# A nanobody at the strand and loop of an aldehyde-activating protein

A leucine in one of the target's β-strands offered a binder both a greasy side chain to lean against and a backbone to hydrogen-bond with. The target was an aldehyde-activating protein from Hyphomicrobiales, and the binder was a 125-residue nanobody. Nothing was measured in a lab: every structure and effect here came from a prediction model.

Target sequence: METETAGIAASGATGGCLCGAVRFVVAGPIGPAAYCHCSDCRRTTGSAFNVSIGVPVTSFALLSGTPKGFTATAESGNALTRHFCPDCGAPLYTSSPHHPDRIFVKAGAFDDHAVVAPAHQSWMRSRVAWAGIDPDLPAYDRDRPAESGA

Starting nanobody: QVQLVESGGGSVQAGGSLRLSCAASGKISSFFAAGWFRQAPGKEREGVAALLVATGGAYYADSVKGRFTVSLDNAKNTVYLQMNSLKPEDTALYYCAAVRLTGAVLIFSTNYDYWGQGTQVTVSA

Modelled complex:
Amino acid sequence: METETAGIAASGATGGCLCGAVRFVVAGPIGPAAYCHCSDCRRTTGSAFNVSIGVPVTSFALLSGTPKGFTATAESGNALTRHFCPDCGAPLYTSSPHHPDRIFVKAGAFDDHAVVAPAHQSWMRSRVAWAGIDPDLPAYDRDRPAESGA
Amino acid sequence: QVQLVESGGGSVQAGGSLRLSCAASGKISSFFAAGWFRQAPGKEREGVAALLVATGGAYYADSVKGRFTVSLDNAKNTVYLQMNSLKPEDTALYYCAAVRLTGAVLIFSTNYDYWGQGTQVTVSA
């Protein structure tokens, strides 16, 4: 007789890695996503760019598994920890001490891709010429400015 | 120092309902998550249900989904577990737990810092 394995049923936008070992949920508003064209994002995704969504840490929960982290200084000068599945390598989210109240979840990690809507692009100075982009999205040469200058 | 005190346990026939309460001595709004774990004799403690305090997002073990509801009343500093359609396999000691640290894995009991003493639920066939 096979015993039923305890699982986690979650409400909110769910996601995870390729192999299923790490699962998460975002139980709150899903805001706009951003493209990042920096070279670190290309290297860590293996793609022309990264697409991620910033969410409050209070709305993000791991449902199973513990990601591994890698910390480096980004081209912006900020420390970033990139969290990925230790079993299959899938990138999942980034965190930074410069944004202690938020994490940035990889758009490709969500189960329902329709929850993601890109709204702007950053680090355009580093973009590769072969990447198709939406020319109407707001674009920034480096990081999007924090707040308008006062 | 926050204390968690469970109540509402008891004996019930299969198919019946119980509502567990977990009263917190401090502000429950200061936690990242609160939830319920259970331990049957000879079994490991397992996560039953949890919620994110800031958003009210709720998470359930597959074995209880659709039958149990976790909720929070911030004004009363109380977390509830409504248990419907109870089965003999739900018989266990039920614990309320809470954690302040964000990023906790909600089903990992080792990620929770605050625990109640437990309340027994017994479901007869």

Numbering runs sequentially along each chain rather than following an antibody scheme. Target residues are labelled as such, and all others belong to the nanobody.

At the start, the CDR3 loop met that leucine, target Leu62, while CDR2 and the nearby framework lay along the target's N-terminal loop. A script chose the mutations, and each candidate was built from and compared with the current lead.

## CDR2 and the strand at target Leu62

The first candidate, G57A, changed a CDR2 glycine that only grazed target Ser11 and Ala27. Predicted affinity improved, and it became the current lead. Ala57 merely brushed target Ala10 and Ala27, and Thr55 lost its hold on target Ala27, so the contacts did not explain the gain. Alanine may have stiffened the loop.

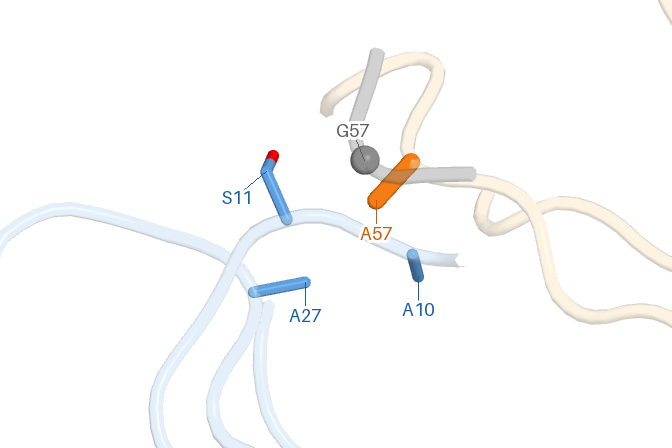
G57A beside target Ala10, Ser11 and Ala27, with the old side chain gray, the new one orange and target residues blue. Each close-up shows one of several predicted models, with close polar atoms joined by dashes; the text follows the consensus of the predictions, so the two can differ.

L52S and L106V came together. Leu52 had rested against target Ser59 and Ala61, while Leu106 touched target Ala61 and shared a backbone hydrogen bond with target Leu62. This sequence was predicted to bind far more loosely. The model could not place it reliably. Both mutations removed nonpolar surface near target Ala61, though either might have been responsible.

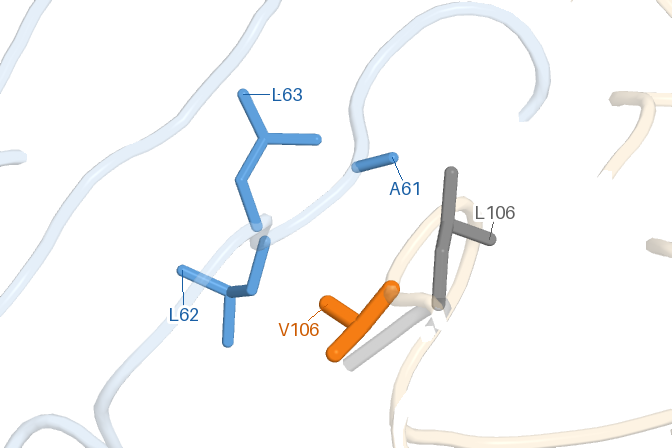
L106V overlaid on the earlier pose, with target Ala61, Leu62 and Leu63.

T55E and L106N altered the same CDR3 leucine and a threonine now only faintly touching target Ala27, Thr58 and Ser59. In the modelled complex, the pair was strongly affinity-enhancing, and it became the current lead. Glu55 settled against target Ala27 and Ser59, and Asn106 against target Leu62.

The whole pose shifted. In the framework, Arg19 gained a salt bridge to target Glu4 and Val70 a backbone hydrogen bond to target Gly7, while Ala54 and Thr102 lost contact with the target's short helix. The new seating probably mattered, but neither mutation could be credited alone.

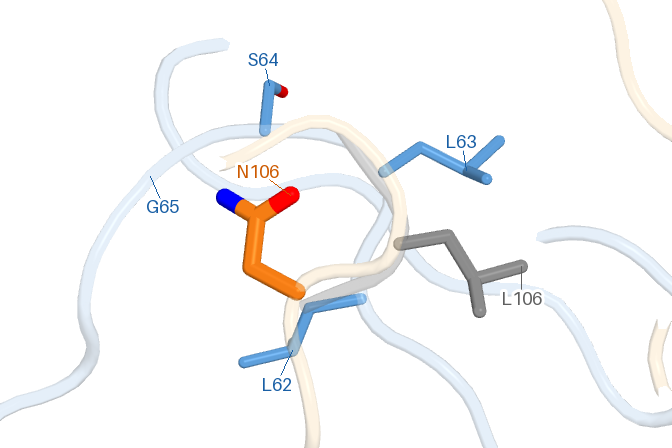
L106N with target Leu62, Leu63, Ser64 and Gly65, the old binder overlaid on the new pose.

## The short helix and the patch at target Val25

F32W and E55G replaced a CDR1 phenylalanine lying against target Thr58 and the glutamate beside target Ala27 and Ser59. Predicted affinity was compromised. Trp32 reached target Ala61 and hydrogen-bonded to the backbone of target Thr58, but Gly55 gave up the glutamate's contacts. Leu52 and Ile107 also lost packing against the strand, and these losses may have outweighed what the larger ring added.

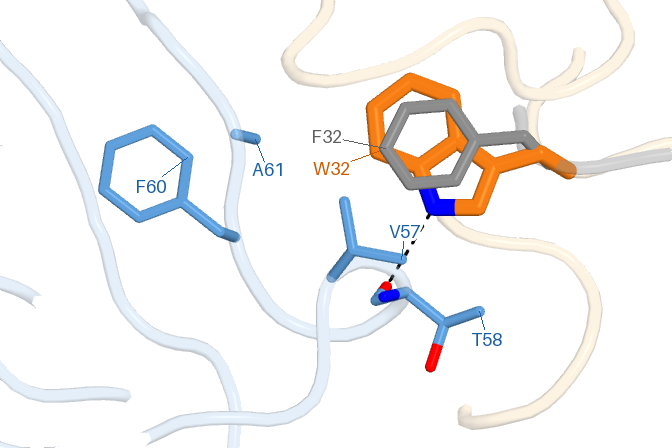
F32W with target Val57, Thr58, Phe60 and Ala61.

Y59W and N106Q enlarged two residues: Tyr59, which covered target Ala10, Val25 and Leu63, and Asn106, beside target Leu62. The resulting sequence was expected to bind much more loosely. Trp59 touched target Ile8, Val25 and Leu63, and Gln106 hydrogen-bonded to the backbone of target Gly65. However, Ile107 and Phe108 both lost target Leu63, suggesting that extra bulk at one position or both had disturbed CDR3.

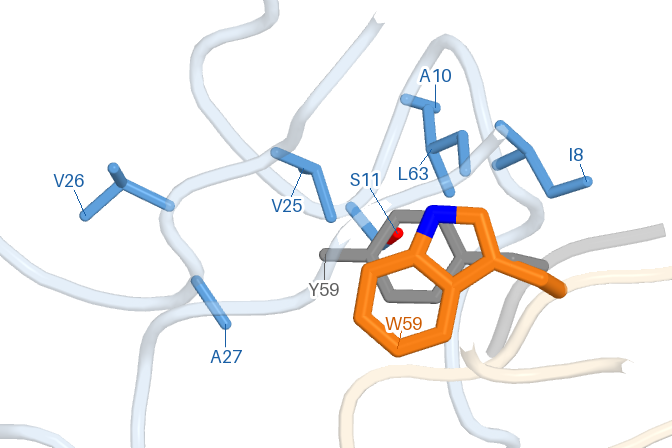
Y59W among target Ile8, Ala10, Val25 and Leu63.

Y59K and A104V changed that tyrosine and an alanine nestled among target Phe60, Leu62 and Tyr93. The model treated the pair as sharply affinity-reducing. No dependable complex emerged. Lysine would have put a charge on a greasy patch, and valine may have crowded the alanine's niche.

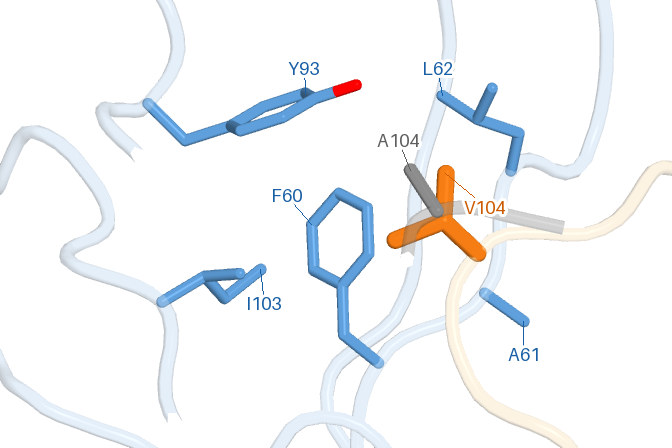
A104V with target Phe60, Leu62 and Tyr93.

G56V and Y59L paired another change to the tyrosine with one to a glycine that skimmed target Ala6, Gly7 and Ile8. Predicted affinity was essentially unaltered, so the current lead stayed. Val56 found no lasting partner, and Leu59 kept only target Val25. New contacts from Ala54 and Glu55 to target Thr58 may have compensated for the smaller footprint.

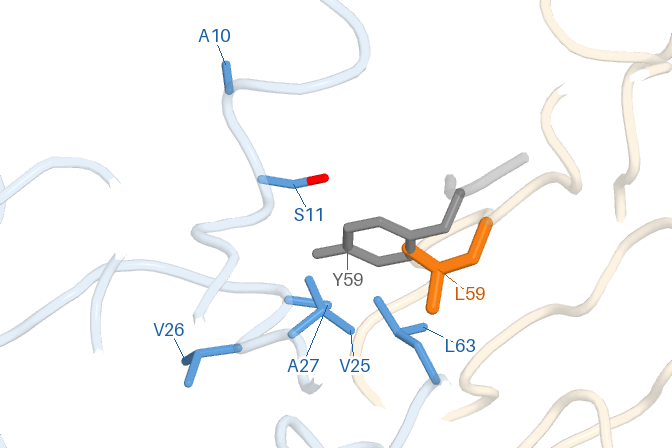
Y59L with target Ala10, Val25 and Leu63.

E55Q and V105L altered the glutamate beside target Ala27 and Ser59 and a valine whose backbone bonded to target Leu62. This sequence was computed to bind about as tightly as the current lead. Gln55 still touched target Ala27, and Leu105 preserved the backbone bond. Apparently neither the negative charge nor the exact valine side chain was essential.

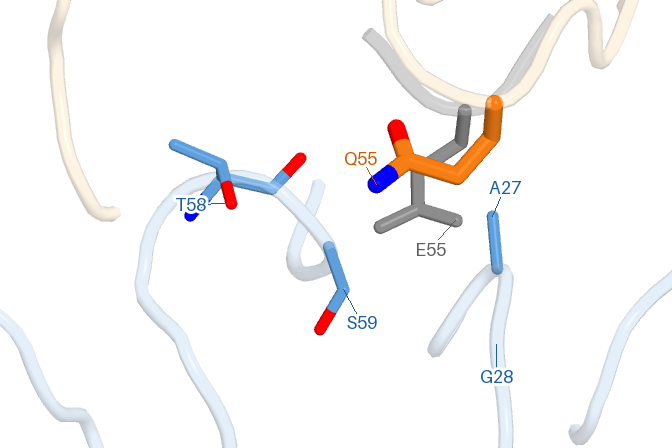
E55Q with target Ala27, Thr58 and Ser59.

Y59H and I107E changed the tyrosine over target Val25 and an isoleucine that lay across target Ala61 and Leu63, its backbone bonded to target Leu62. The combination greatly reduced predicted affinity. Its placement was too uncertain to read contacts from. Both mutations brought more polar groups toward target Leu63, plausibly a poor partner for them.

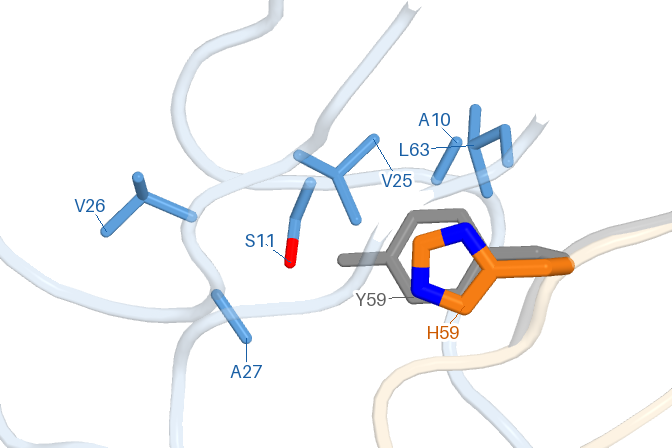
Y59H overlaid on the earlier pose, with target Ala10, Val25 and Leu63.

## Along the N-terminal loop and the strand's flank

F32Y and A58I modified the phenylalanine at target Thr58 and an alanine that touched target Gly7 and bonded to target Ile8 through the backbone. Modelled affinity stayed about level. Tyr32 added a hydrogen bond to the backbone of target Phe60, Ile58 moved its backbone bond to target Ala10, and Tyr59 gained one to the backbone of target Ser11. New hydrogen bonds can yield little, perhaps because they replace bonds to water.

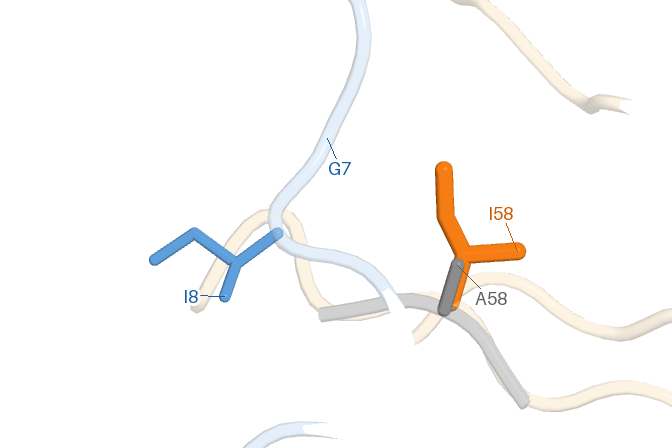
A58I beside target Gly7 and Ile8.

V105L and N106R changed neighbors that met target Leu62 through backbone and packing, respectively. The sequence carrying both was predicted to bind far more weakly. The model found no trustworthy arrangement. Since V105L had been tolerated earlier, the long, charged arginine was the likelier cause.

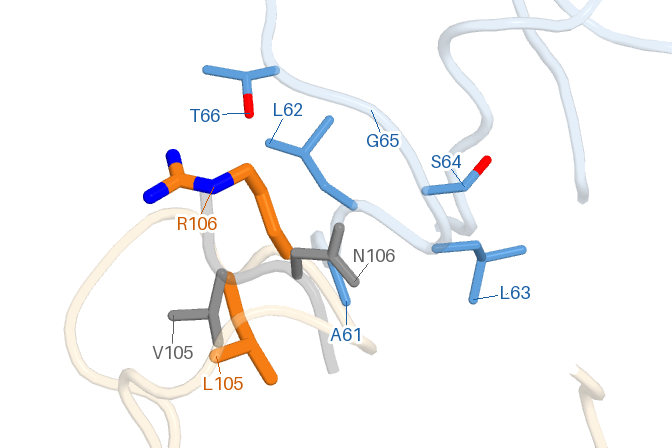
V105L and N106R with target Ala61 through Thr66.

L52M alone replaced the leucine resting on target Ala61. In the computed complex, it was roughly affinity-neutral. Met52 spread across target Ala27, Ser59, Phe60 and Ala61, while Ser71 lost target Ala6. A flexible nonpolar chain seemed an adequate substitute, although its wider reach brought no clear benefit.

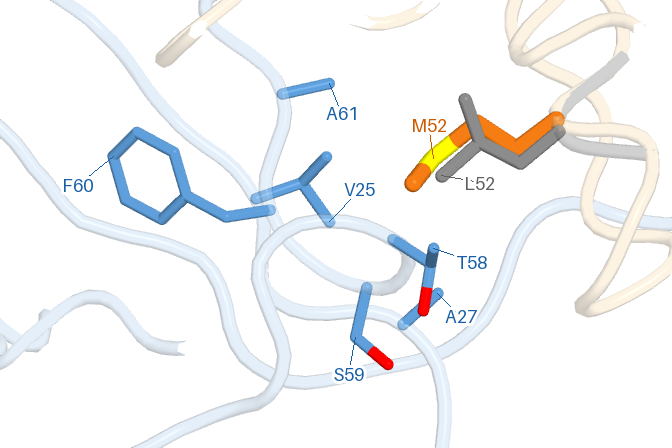
L52M with target Ala27, Ser59, Phe60 and Ala61.

G103K and F108W altered a glycine just within reach of target Ile103 and a phenylalanine against target Leu63. Predicted affinity hardly changed. Lys103 made no persistent contact, and Trp108 stayed on target Leu63. Gains around target Thr58 may have balanced packing lost by Tyr59, Ala104 and Ile107.

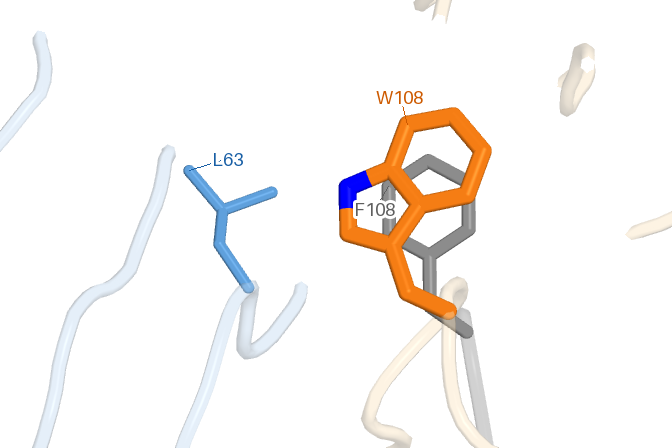
F108W beside target Leu63.

## CDR2 between helix and loop, and the CDR3 contacts

E55K and G56F reversed the charge beside target Ala27 and Ser59 and replaced the glycine skimming target Ala6, Gly7 and Ile8. This sequence was predicted to bind more tightly and became the current lead. Lys55 hydrogen-bonded to target Ser59, while Phe56 lay against target Thr5 and formed a backbone bond with target Ile8. Tyr59 also gained packing and a hydrogen bond at target Ser11. CDR2 seemed better anchored to both helix and loop, though the mutations' shares could not be separated.

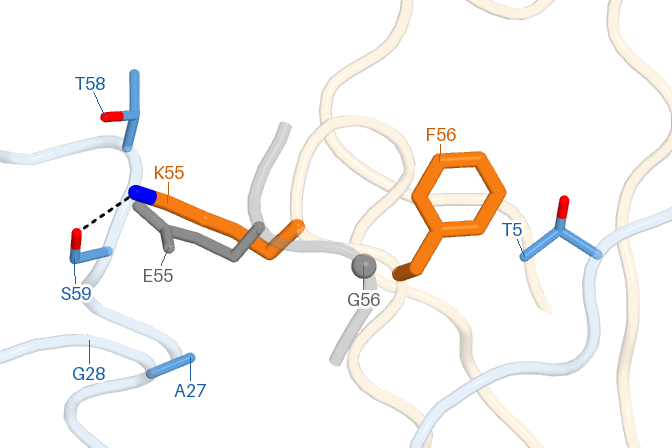
E55K and G56F with target Thr5, Ala27, Thr58 and Ser59.

K55R and Y59L changed the lysine at target Ser59 and the tyrosine now spanning target Ser11, Val25 and Leu63. The modelled effect was a large loss of affinity. Arg55 hydrogen-bonded to target Thr58, Leu59 retained only target Val25, and the pose shifted, pulling Phe56 off the loop. Y59L had been tolerated in an earlier pairing, so either the tyrosine mattered more in this lead or the arginine was disruptive.

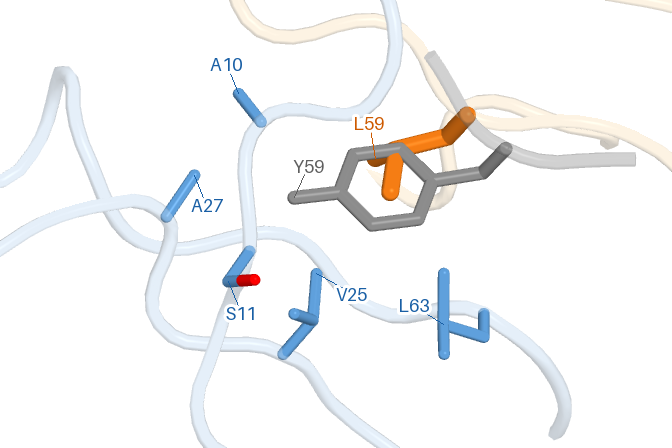
Y59L with target Ser11, Val25 and Leu63.

K55H and N106W replaced the same lysine and the asparagine, which now touched target Leu62 and hydrogen-bonded to the backbone of target Gly65. Predicted affinity was severely compromised. His55 kept the bond to target Ser59, and Trp106 engaged target Leu62 and Leu63. Farther away, Ala58, Tyr59 and Leu101 lost contacts, hinting that the new rings fitted locally at the expense of the wider interface.

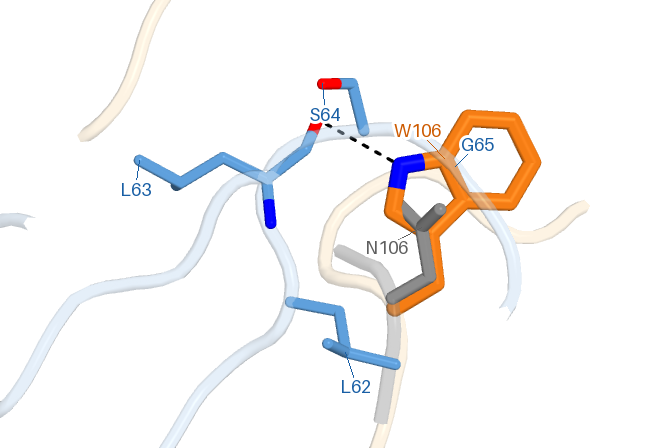
N106W with target Leu62, Leu63, Ser64 and Gly65.

L52K and L101V changed the leucine on target Ala61 and a CDR3 leucine against target Val57 and Thr58. This sequence was expected to bind far less tightly. No convincing complex was obtained. Burying a lysine could have been costly, and the shorter valine may have failed to reach the helix.

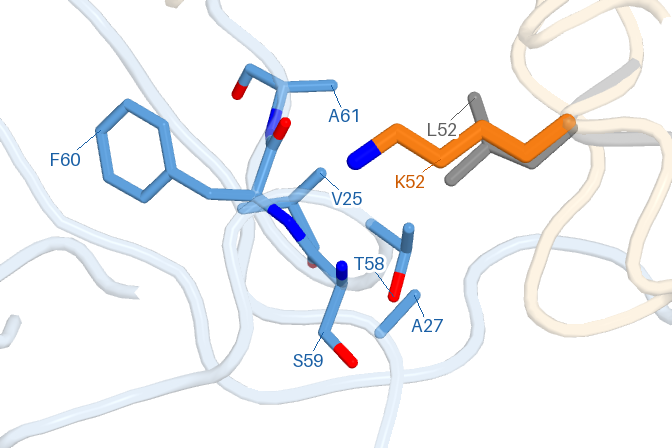
L52K overlaid on the earlier pose, with target Ala27, Ser59, Phe60 and Ala61.

A58L alone replaced the alanine that touched target Gly7 and shared backbone bonds with target Ile8 and Ala10. It was an affinity-reducing change in the model. Leu58 touched target Ile8, but those bonds vanished and the pose shifted, costing Phe56 its loop contacts and Arg19 its salt bridge. Isoleucine had been tolerated alongside F32Y in an earlier lead, so shape or context probably mattered more than size alone.

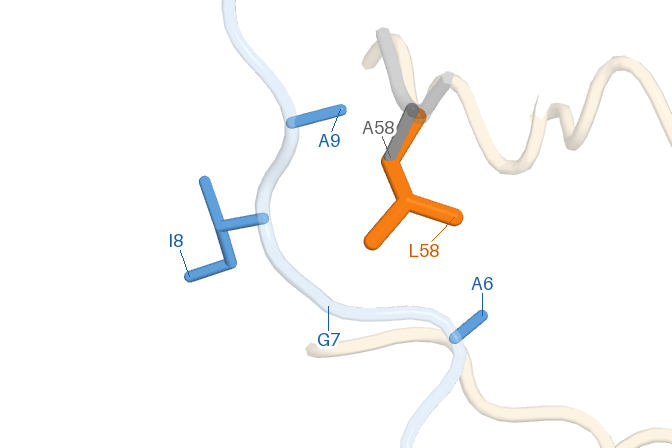
A58L with target Ala6, Gly7, Ile8 and Ala9.

## The whole interface

The best design was the lead established by E55K and G56F, differing from the start by T55K, G56F, G57A and L106N. Its interface was modelled with confidence, and its predicted binding was far stronger than the starting nanobody's.

Final nanobody: QVQLVESGGGSVQAGGSLRLSCAASGKISSFFAAGWFRQAPGKEREGVAALLVAKFAAYYADSVKGRFTVSLDNAKNTVYLQMNSLKPEDTALYYCAAVRLTGAVNIFSTNYDYWGQGTQVTVSA

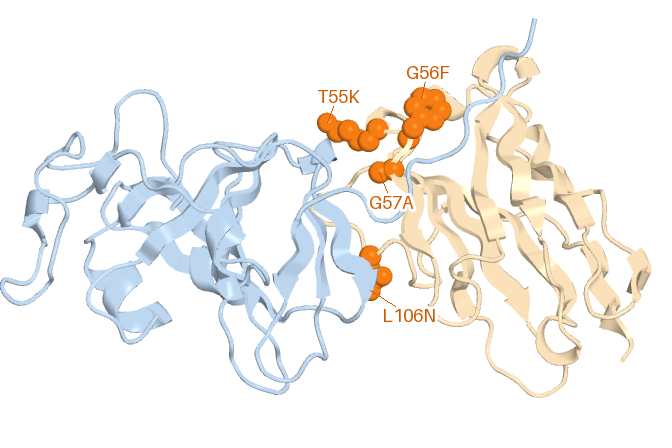
The final complex, with the target pale blue, the binder pale orange and side chains that differ from the start as orange spheres.

## What this target wants

The predictions favored backbone pairing along two stretches of the target. Val105 and Ile107 bonded to target Leu62, while Phe56, Ala58, Val70 and Leu72 bonded to the N-terminal loop, backed by the salt bridge from Arg19 to target Glu4.

Around these bonds, they favored nonpolar cover: leucine or methionine at 52 over target Ala61, an aromatic at 32 and leucine at 101 by the helix, and isoleucine at 107 with an aromatic at 108 over target Leu63. Tyrosine was the safest choice at 59, combining packing with a hydrogen bond. Alanine suited 57, 58 and 104, and asparagine suited 106. Position 55 accepted long polar side chains of either charge, with lysine beside Phe56 faring best.

The predictions argued against leucine at 58. They also disfavored serine or lysine at 52, charge at 59 or 107, larger residues at 104 or 106, and glycine at 55, although those warnings came from paired mutations. Extra local contacts were no help when the modelled hold on the strand or loop loosened.